What elongation factor 1-delta asks of an antibody

Let me start with a phenylalanine. It sat near the end of our target, elongation factor 1-delta, on a strand, with its greasy ring available to a partner. Around it lay other strand residues, a short helix with acidic side chains, and loops carrying two tryptophans. The question was what an antibody should place against such a surface.

Target, elongation factor 1-delta: MRIGRPKKPVLIAKSSILLVCKPWDDETDMAKLEECVRSVQADGLLWGTSKLVPVGYGIRKLQIACVVEDDKVGTDLLEEEITKFEDYVNPEWIAAFNKI

Starting antibody, heavy-chain then light-chain variable domain: VH: QVQLQQPGAELVKPGASVKLSCKASGYTFTLALIHWVKQRPGHGLEWIGEINPRNGYTNYNEKIQKKATLTADKSSSTAFMQLSSLTSEDSAVYYCARKRPLSGMDVWGAGTTVTVSS VL: DILLTQSPAILSVSPGERVSFSCRASQSVETMLHWYQQRTNGSPRLLIKYAFLLESGIPSRFSGSGSGTDFTLSINSVESEDIANYYCQQSYSRPLTFGSGTKLEIK

Predicted complex (target, then binder):
């Protein structure tokens, strides 16, 4: 009996991203910061859960997850849209990427 | 087109100081960090530090003797690194590079070759 | 400091061959590992960001993989223009650190 490997199925390659967004200071409205981040919309982008993580001196970071379809949502697009909120988001924010 | 423009060479005497420039164009200067990297012949790349051009905050490589002072001028979109008390070990190519949060150092200057000789 | 160890120091291959570059971190950097190319007399050029994401404008023959401590840069069919030094760099923690580099030579 011949069992050939199936053709690679048409899977949509996706990545999960955990963004760790820093405010400028302890007076930054973190609810508004999250609202700004979530307002970024693109085909193939899905926002997930979030939490605020204390880092001392009254400052909290926003950790927020999203899933992107790799062929539709590039890192340049996501970064450009988030950095438009320059009154809220410090450019020292970071990310972790995983394929899924 | 995003560019970081650096002068090509600086010749300096031991004990002197030099101020290296890095002029940014093609993007909003205050929305990304500027990093500085040293490369000596036969040595790899060594991170010197970074500056946030919006607020002037810096982080330096604490494993290296404090030689560098980083500043930025928002009005001219230019970052600066001053190197002080120069010795022959400071002879190197010094790069500036832009780093964005969802990227590595995605734009590099051409580097300034600093030569410290008597 | 997070030490990045690159091996081998020199890779010598023929045009059209597949080549892989290794970078090992002394502790986990998750996927915050980036790859650069530096040609003779050139500045570094970002190839791969976050371990596996191809930078815009980089030929698709370049790819990256890995997470944690073990990372690989691959060129699936080497071209003569790929003669350069290749460096990994972590952005997980300060100070940012670079690997010692791997030189690619073409036979």
């Amino acid at each position: 009996m011949r069992i050939g490997r199936p053709k690679k199925p048409v899977l949509i390659a996706k990545s999960s991203i955990l963004l760790v967004c820093k405010p400028w200071d302890d007076e930054t409205d973190m609810a508004k910061l999250e609202e700004c981040v979530r307002s970024v919309q693109a085909d193939g982008l899905l926002w997930g859960t979030s939490k605020l993580v204390p880092v001392g001196y009254g400052i909290r970071k926003l950790q927020i997850a999203c899933v992107v379809e790799d062929d539709k949502v590039g890192t340049d697009l996501l970064e450009e849209e988030i950095t438009k909120f320059e009154d809220y988001v410090n450019p020292e924010w970071i990310a972790a990427f995983n394929k899924i | 087109q995003v560019q970081l423009q650096q002068p090509g060479a600086e010749l300096v005497k031991p004990g002197a100081s030099v101020k290296l420039s890095c002029k940014a164009s093609g993007y909003t200067f205050t929305l990304a960090l500027i990093h500085w990297v040293k490369q000596r012949p036969g040595h790899g790349l060594e991170w010197i530090g970074e500056i946030n051009p919006r607020n002037g905050y810096t982080n330096y490589n604490e494993k290296i003797q404090k030689k560098a002072t980083l500043t930025a001028d928002k009005s001219s979109s230019t970052a600066f690194m001053q190197l002080s008390s120069l010795t022959s070990e400071d002879s190197a190519v010094y790069y500036c590079a832009r780093k964005r949060p969802l990227s590595g150092m995605d734009v590099w200057g051409a580097g300034t070759t600093v030569t410290v000789s008597s | 400091d997070i030490l990045l160890t690159q091996s081998p120091a020199i890779l010598s291959v023929s045009p059209g061959e597949r080549v892989s570059f290794s970078c090992r971190a002394s502790q986990s950097v998750e996927t915050m590992l980036h790859w650069y190319q530096q040609r003779t007399n050139g500045s570094p050029r970002l190839l791969i960001k976050y371990a596996f994401l191809l930078e815009s404008g980089i030929p698709s023959r370049f790819s990256g993989s890995g997470s944690g401590t073990d990372f690989t840069l691959s060129i699936n069919s080497v071209e003569s223009e790929d003669i350069a030094n290749y460096y990994c760099q972590q952005s997980y923690s300060r100070p940012l650190t670079f690997g010692s580099g791997t030189k690619l030579e073409i036979k």

Residues are numbered sequentially along each chain shown, not by an antibody scheme. And whenever I speak of binding, I mean a computer's forecast: structures and outcomes alike were calculated, and nothing was measured.

That phenylalanine was the target's Phe97. In the starting model, light-chain Tyr50, Phe52 and Leu53 lay against it, as did heavy-chain Leu102. Heavy-chain Arg100 and light-chain Lys49 paired with the target's Asp76, heavy-chain Arg54 with Asp87, and light-chain Arg94 with Glu92. Each mutant was built on the current lead, which at first was this antibody.

For heavy-chain L31N, R100G and P101L, binding to the target was predicted to be higher, by a clear margin, and this mutant became the current lead. Position 31, in the first heavy-chain loop, grazed Thr83, Glu86 and Pro91 before and after. In the third loop, losing Arg100 removed the salt bridge to Asp76. Leu101 still packed on the target's Glu79 and Trp93, and added Ile82 and a hydrogen bond from its own backbone to Glu79. The salt bridges from heavy-chain Arg54 and light-chain Arg94 also disappeared. Leucine's nonpolar side chain probably suited Trp93, but the three replacements came together, so none earned the credit alone.

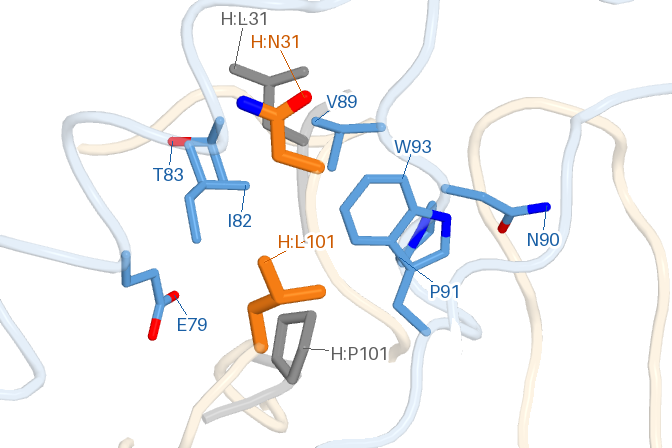
Heavy-chain P101L and L31N, with old side chains in gray, new ones in orange, and target residues including Glu79, Ile82, Thr83 and Trp93 in blue. These views use one predicted model apiece and draw its polar contacts as dashes; only those that persist from model to model count as bonds in the text.

When introduced into this binder, light-chain F52P and L53V were predicted to impair binding to the target severely, so the current lead stayed. Both positions sit in the second light-chain loop. Phe52 had covered Phe97, Asn98 and Lys99, and Leu53 had rested on Phe97. The new complex could not be placed reliably, so its contacts could not be read. Both newcomers were smaller, and may have left Phe97 less well covered.

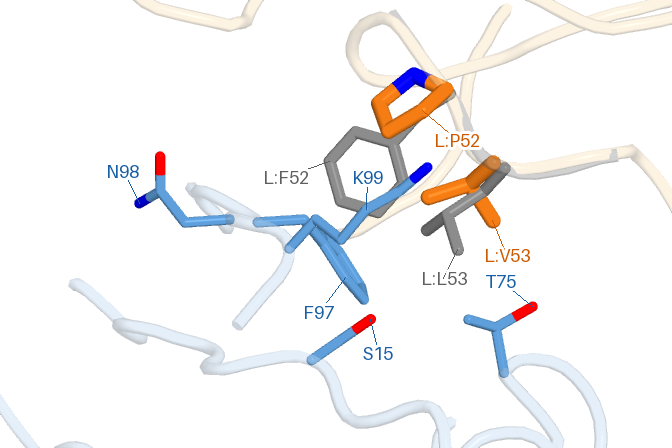
Light-chain F52P and L53V, laid onto the earlier design's pose, near the target's Phe97, Asn98 and Lys99.

With heavy-chain L102E and light-chain K49T and L53E, the binder may well have bound the target far less avidly, by prediction, and the current lead was kept. Leu102, in the third heavy-chain loop, had packed on the target's Leu78, Glu79 and Phe97. Lys49, a framework residue, had hydrogen-bonded to Thr75, and Leu53 had touched Phe97. No trustworthy arrangement emerged for the mutant. One likely problem was a new negative charge at position 102, close to the target's own Glu79.

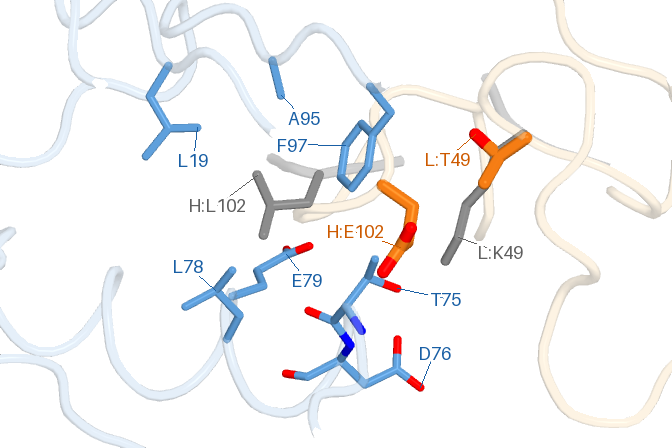
Heavy-chain L102E and light-chain K49T, laid onto the earlier design's pose, with the target's Thr75, Asp76, Glu79 and Phe97.

The predicted consequence of light-chain Y50Q and F52L for complex formation with the target was a large loss, and the current lead was unchanged. Tyr50 had packed on Ala95 and Phe97, and its side chain had hydrogen-bonded to the backbone of Ala95. Phe52 had covered Phe97 and its two neighbors. The model offered no dependable view of the replacements at work. Two aromatic rings had gone at once, which probably weakened the packing around Phe97.

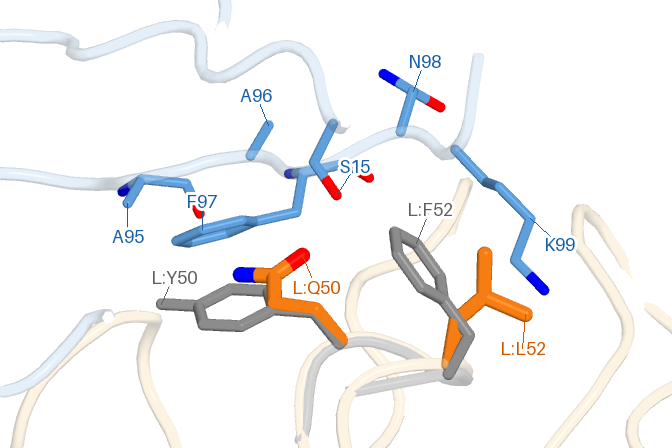
Light-chain F52L and Y50Q, laid onto the earlier design's pose, with the target's Ala95, Phe97, Asn98 and Lys99.

For heavy-chain N31I and L101I, binding to the target was predicted to be clearly higher, and this mutant became the current lead. Asn31 had only skimmed the target, whereas Ile31 packed on Thr83. Ile101 kept the backbone hydrogen bond to Glu79 and the packing on Trp93. It gave up its packing on Glu79 and Ile82 and gained Pro91. Light-chain Tyr50 lost its hydrogen bond to Ala95, evidently a tolerable price. A nonpolar side chain at 31 may have suited Thr83's methyl group better than a polar one, though the two replacements were never separated.

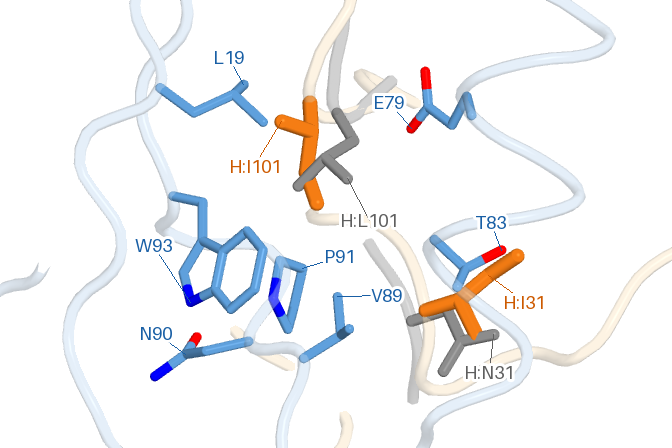
Heavy-chain L101I and N31I, with the target's Glu79, Thr83, Pro91 and Trp93.

When introduced into this binder, heavy-chain A32Y, I101A and L102Y were predicted to impair binding to the target badly, and the current lead stayed. Ala32, in the first loop, had just brushed Pro91. Ile101 had held Pro91 and Trp93, and Leu102 had held Leu78, Glu79 and Phe97. The interface could no longer be modelled with confidence. Alanine offered much less nonpolar surface at 101, while tyrosine brought bulk to two other places, so size was a plausible culprit.

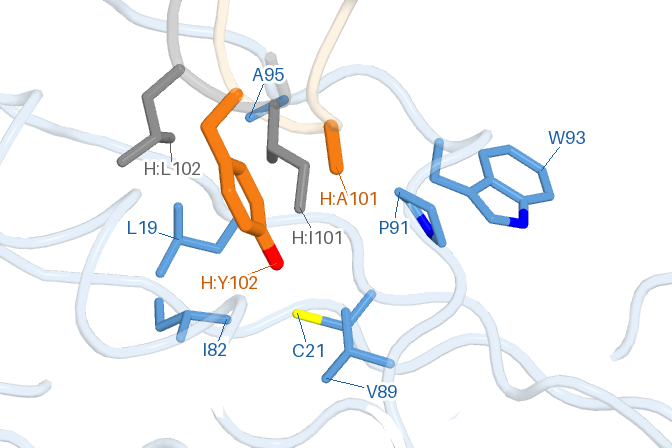
Heavy-chain L102Y and I101A, with the target's Ile82, Pro91, Trp93 and Ala95.

With light-chain Y50L and F52L, the binder may well have bound the target far less avidly, again by prediction, and the current lead remained. Tyr50 had lain on Ala95 and Phe97, and Phe52 on Phe97, Asn98 and Lys99. Where the leucines would settle was too uncertain to say. They were nonpolar but not aromatic, which suggests that greasiness alone did not replace the two rings.

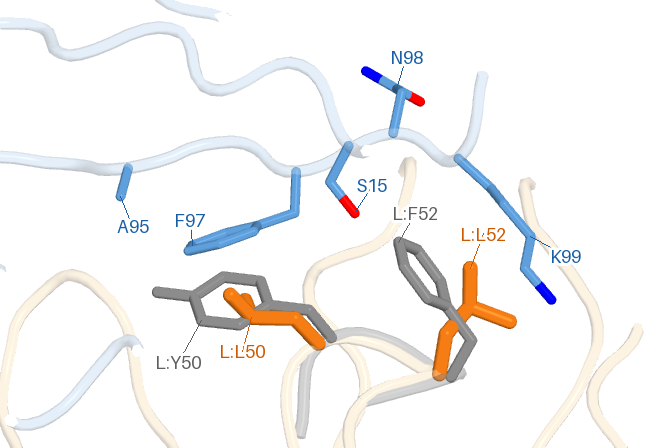
Light-chain F52L and Y50L, laid onto the earlier design's pose, with the target's Ala95, Phe97, Asn98 and Lys99.

The predicted consequence of heavy-chain T28N and L102H with light-chain F52S for complex formation with the target was a large loss, and the current lead held. Thr28, in the first heavy-chain loop, had made only marginal contact with Glu86. Leu102 and Phe52 had both packed on Phe97 from different chains. Their new contacts could not be established. Histidine and serine are more polar than the residues they replaced, a likely poor match for Phe97.

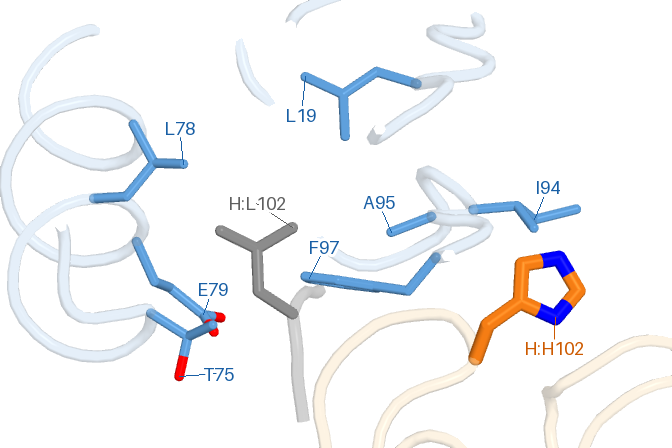
Heavy-chain L102H, laid onto the earlier design's pose, with the target's Leu78, Glu79, Ala95 and Phe97.

For heavy-chain N52L and L102P, binding to the target was predicted to be far lower, and the current lead was retained. Asn52, in the second heavy-chain loop, had packed on Trp24, Pro91 and Glu92 and hydrogen-bonded to Asn90 and Glu92. Leu102 had filled its usual place by Leu78 and Phe97. The mutant's pose was unreliable. Leucine's side chain cannot hydrogen-bond, so the links to Asn90 and Glu92 were probably forfeited.

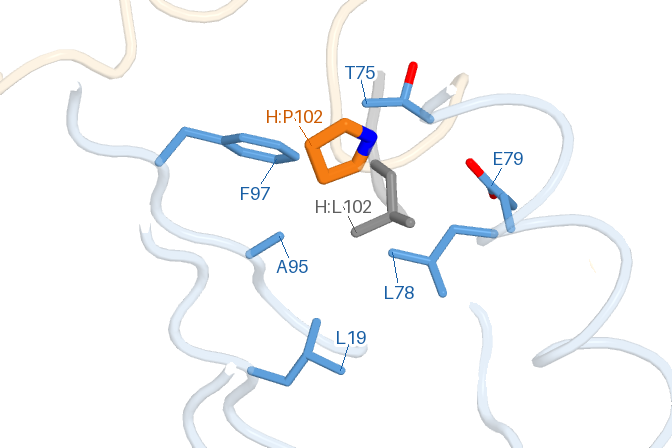
Heavy-chain L102P, laid onto the earlier design's pose, with the target's Thr75, Leu78, Glu79 and Phe97.

When introduced into this binder, heavy-chain I101T with light-chain T31I and F52T was predicted to impair binding to the target severely, and the current lead stayed. Ile101 had packed on Pro91 and Trp93. Light-chain Thr31, in the first light-chain loop, had used its side chain to hydrogen-bond to the backbone of Phe97, and Phe52 had covered that residue's ring and neighbors. The altered interface was not resolved convincingly. Isoleucine at 31 could not make that hydrogen bond, one probable cost among three replacements.

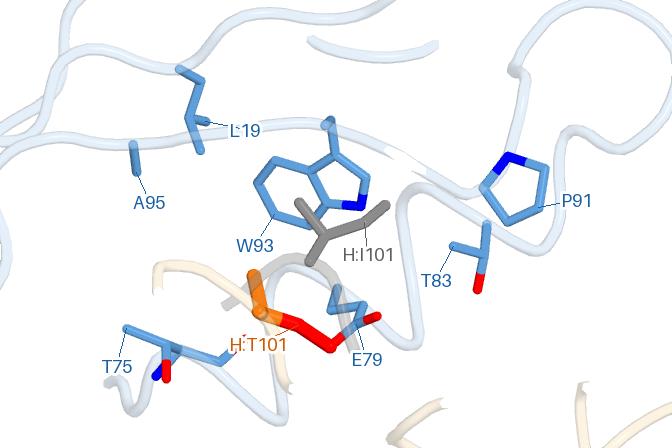
Heavy-chain I101T, with the target's Glu79, Thr83, Pro91 and Trp93.

With heavy-chain L33T and light-chain L53F, the binder may well have bound the target far less avidly, the prediction said, and the current lead was kept. Leu33, in the first heavy-chain loop, had packed on Pro91, and light-chain Leu53 on Phe97. The model could not fix where the new side chains went. Threonine was smaller and more polar beside Pro91, a likely handicap. Phenylalanine at 53 added a ring near Phe97, so more aromatic surface was evidently no guarantee.

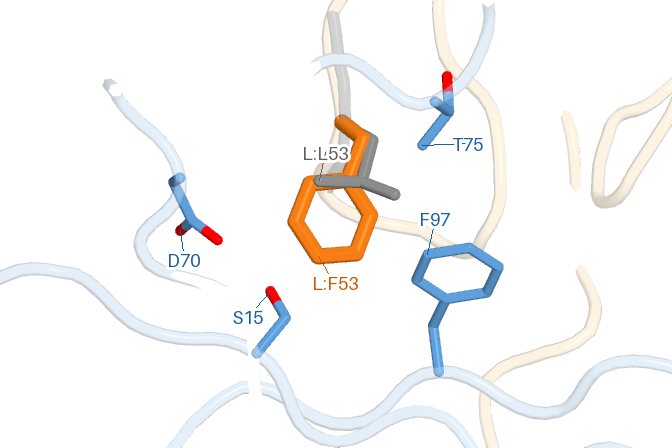
Light-chain L53F, laid onto the earlier design's pose, with the target's Ser15, Asp70, Thr75 and Phe97.

The predicted consequence of heavy-chain A32L and Y57N with light-chain T31L for complex formation with the target was a large loss, and the current lead survived. Here some contacts were readable. Leu32 grazed Glu79 and Thr83 as well as Pro91, while Asn57 lost Tyr57's faint touch on Glu92. Light-chain Leu31 packed on Phe97 but gave up the hydrogen bond to its backbone. Elsewhere, heavy-chain Asn52 lost its hydrogen bond to Asn90. Fewer polar links probably contributed, but the share of each replacement was unknown.

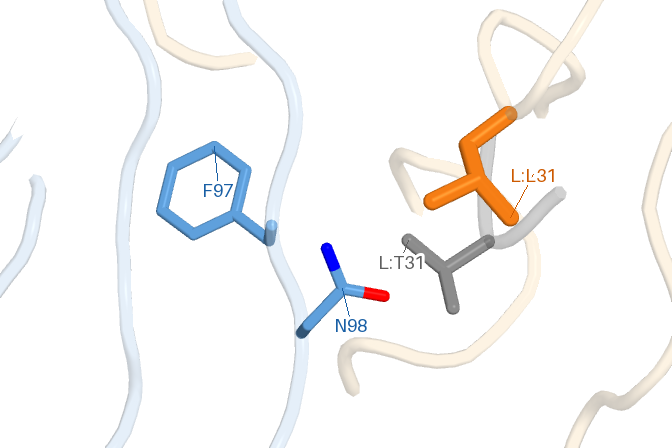
Light-chain T31L, with the target's Phe97 and Asn98.

For heavy-chain N55R and G100K with light-chain M32L, binding to the target was predicted to be far lower, and the current lead was unchanged. Asn55, in the second heavy-chain loop, had lightly met Trp24 and Glu92, and Gly100 had skimmed Glu79. Light-chain Met32 had packed on Ala96. The mutant's contacts were not reliable enough to interpret. Both new positive charges were introduced near glutamates, so simple attraction did not explain the result.

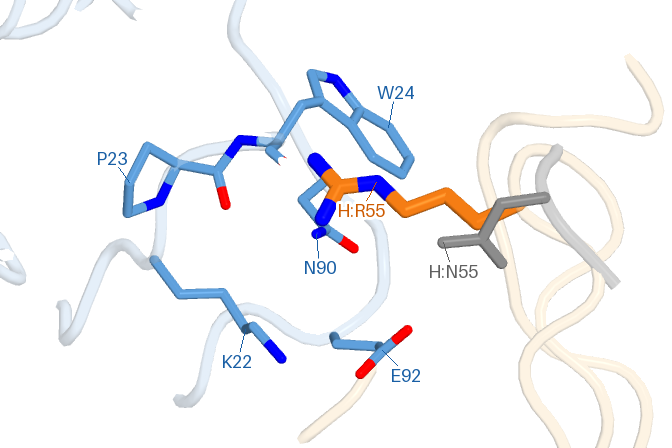
Heavy-chain N55R, laid onto the earlier design's pose, with the target's Trp24, Asn90 and Glu92.

When introduced into this binder, heavy-chain T28D, N52Q and L102F were predicted to impair binding to the target severely, and the current lead remained. Thr28 had barely met Glu86, Asn52 had bonded to Asn90 and Glu92, and Leu102 had packed on Phe97. No firm pose replaced them. Aspartate put a negative charge near Glu86, a possible source of repulsion. Glutamine and phenylalanine kept the broad chemistry of their predecessors but were larger.

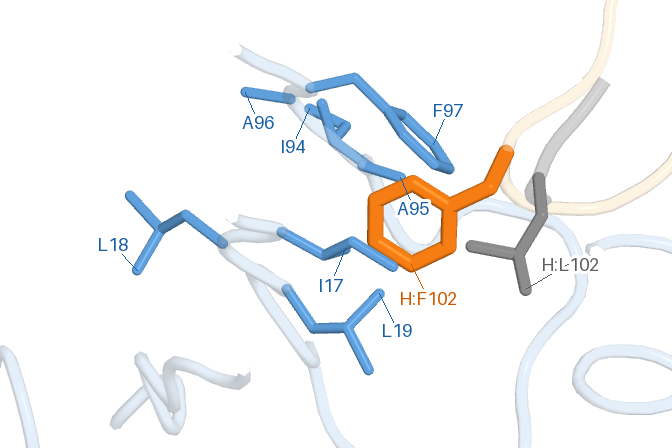
Heavy-chain L102F, laid onto the earlier design's pose, with the target's Leu19, Ala95, Ala96 and Phe97.

With heavy-chain T28V and light-chain F52Y, the binder may well have bound the target far less avidly, as predicted, and the current lead stayed. Thr28 had been peripheral, near Glu86, while Phe52 had lain across Phe97, Asn98 and Lys99. The mutant's placement was doubtful. Tyrosine kept the ring and added a hydroxyl, so loss of aromaticity could not be the reason. The earlier contacts did not settle what was.

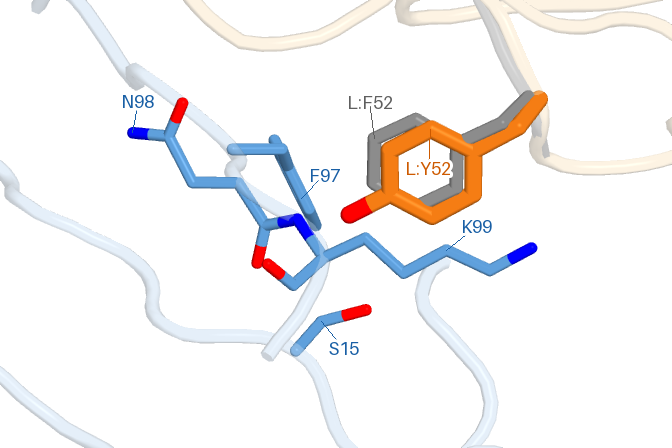
Light-chain F52Y, laid onto the earlier design's pose, with the target's Ser15, Phe97, Asn98 and Lys99.

The predicted consequence of heavy-chain L33I and G100Q with light-chain Y50I for complex formation with the target was a large loss, and the current lead held. Leu33 had packed on Pro91, Gly100 had just reached Glu79, and Tyr50 had covered Ala95 and Phe97. What the new side chains touched remained unclear. Isoleucine at light-chain 50 lacked tyrosine's ring, which may have thinned the cover over Phe97.

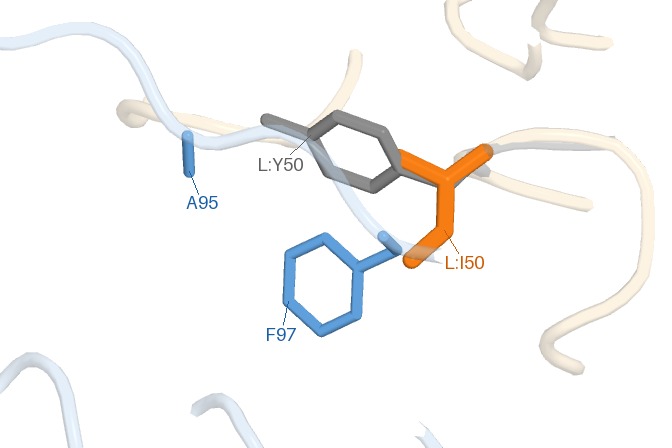
Light-chain Y50I, laid onto the earlier design's pose, with the target's Ala95 and Phe97.

For heavy-chain R54K and G100R, binding to the target was predicted to be far lower, and the current lead was kept. Arg54, in the second heavy-chain loop, had packed on Trp24 and used its side chain to hydrogen-bond to the backbone of Glu86. Gly100 had barely met Glu79. The mutant's interface could not be read with confidence. Lysine kept the positive charge but not arginine's broad, flat end, perhaps a poorer partner for Trp24.

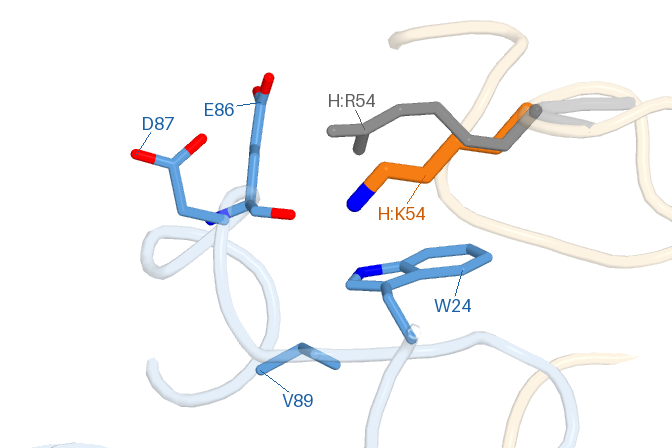
Heavy-chain R54K, laid onto the earlier design's pose, with the target's Trp24, Glu86 and Asp87.

The best design overall was therefore the mutant that brought in heavy-chain Ile31 and Ile101, on top of the earlier R100G. It was predicted to bind far better than the starting antibody, through a confidently modelled interface. Whether it truly binds is unknown.

Best design, heavy-chain then light-chain variable domain: VH: QVQLQQPGAELVKPGASVKLSCKASGYTFTIALIHWVKQRPGHGLEWIGEINPRNGYTNYNEKIQKKATLTADKSSSTAFMQLSSLTSEDSAVYYCARKGILSGMDVWGAGTTVTVSS VL: DILLTQSPAILSVSPGERVSFSCRASQSVETMLHWYQQRTNGSPRLLIKYAFLLESGIPSRFSGSGSGTDFTLSINSVESEDIANYYCQQSYSRPLTFGSGTKLEIK

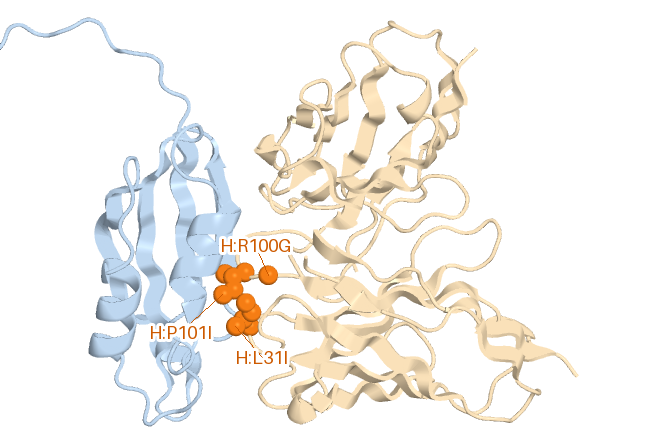
The whole final complex, target in pale blue and binder in pale orange, with side chains that differ from the start as orange spheres.

So what did this target want? The predictions favored a nonpolar cluster around Phe97: heavy-chain Leu102 with light-chain Tyr50, Phe52 and Leu53. Every mutant altered at any of these four fared much worse, although other replacements always came along. Even similar side chains, such as tyrosine at 52 or phenylalanine at 102, did not rescue the prediction, so they are best left alone.

Near Trp93 and Pro91, the predictions favored a branched, nonpolar residue at heavy-chain 101, with Leu33 beside it. Alanine and threonine at 101 appeared only in mutants that did poorly. Isoleucine at heavy-chain 31 went with a gain, through Thr83.

Around that core, the favored polar contacts came from heavy-chain Asn52, to Asn90 and Glu92, heavy-chain Arg54, to Trp24 and Glu86, and light-chain Thr31, to the backbone of Phe97. Light-chain Lys49 suited Thr75 and Asp76. Heavy-chain 100 seemed best as glycine in the improved design, since lysine, glutamine and arginine there all came with large losses, again in company.

What to avoid, then, is acid beside the target's Glu79, polar side chains against Phe97, and trading away the hydrogen-bonding side chains at the rim. One open question is light-chain Glu55, which sat near Asp76 with the same charge. No mutant tested it, and it would be a sensible place to look next.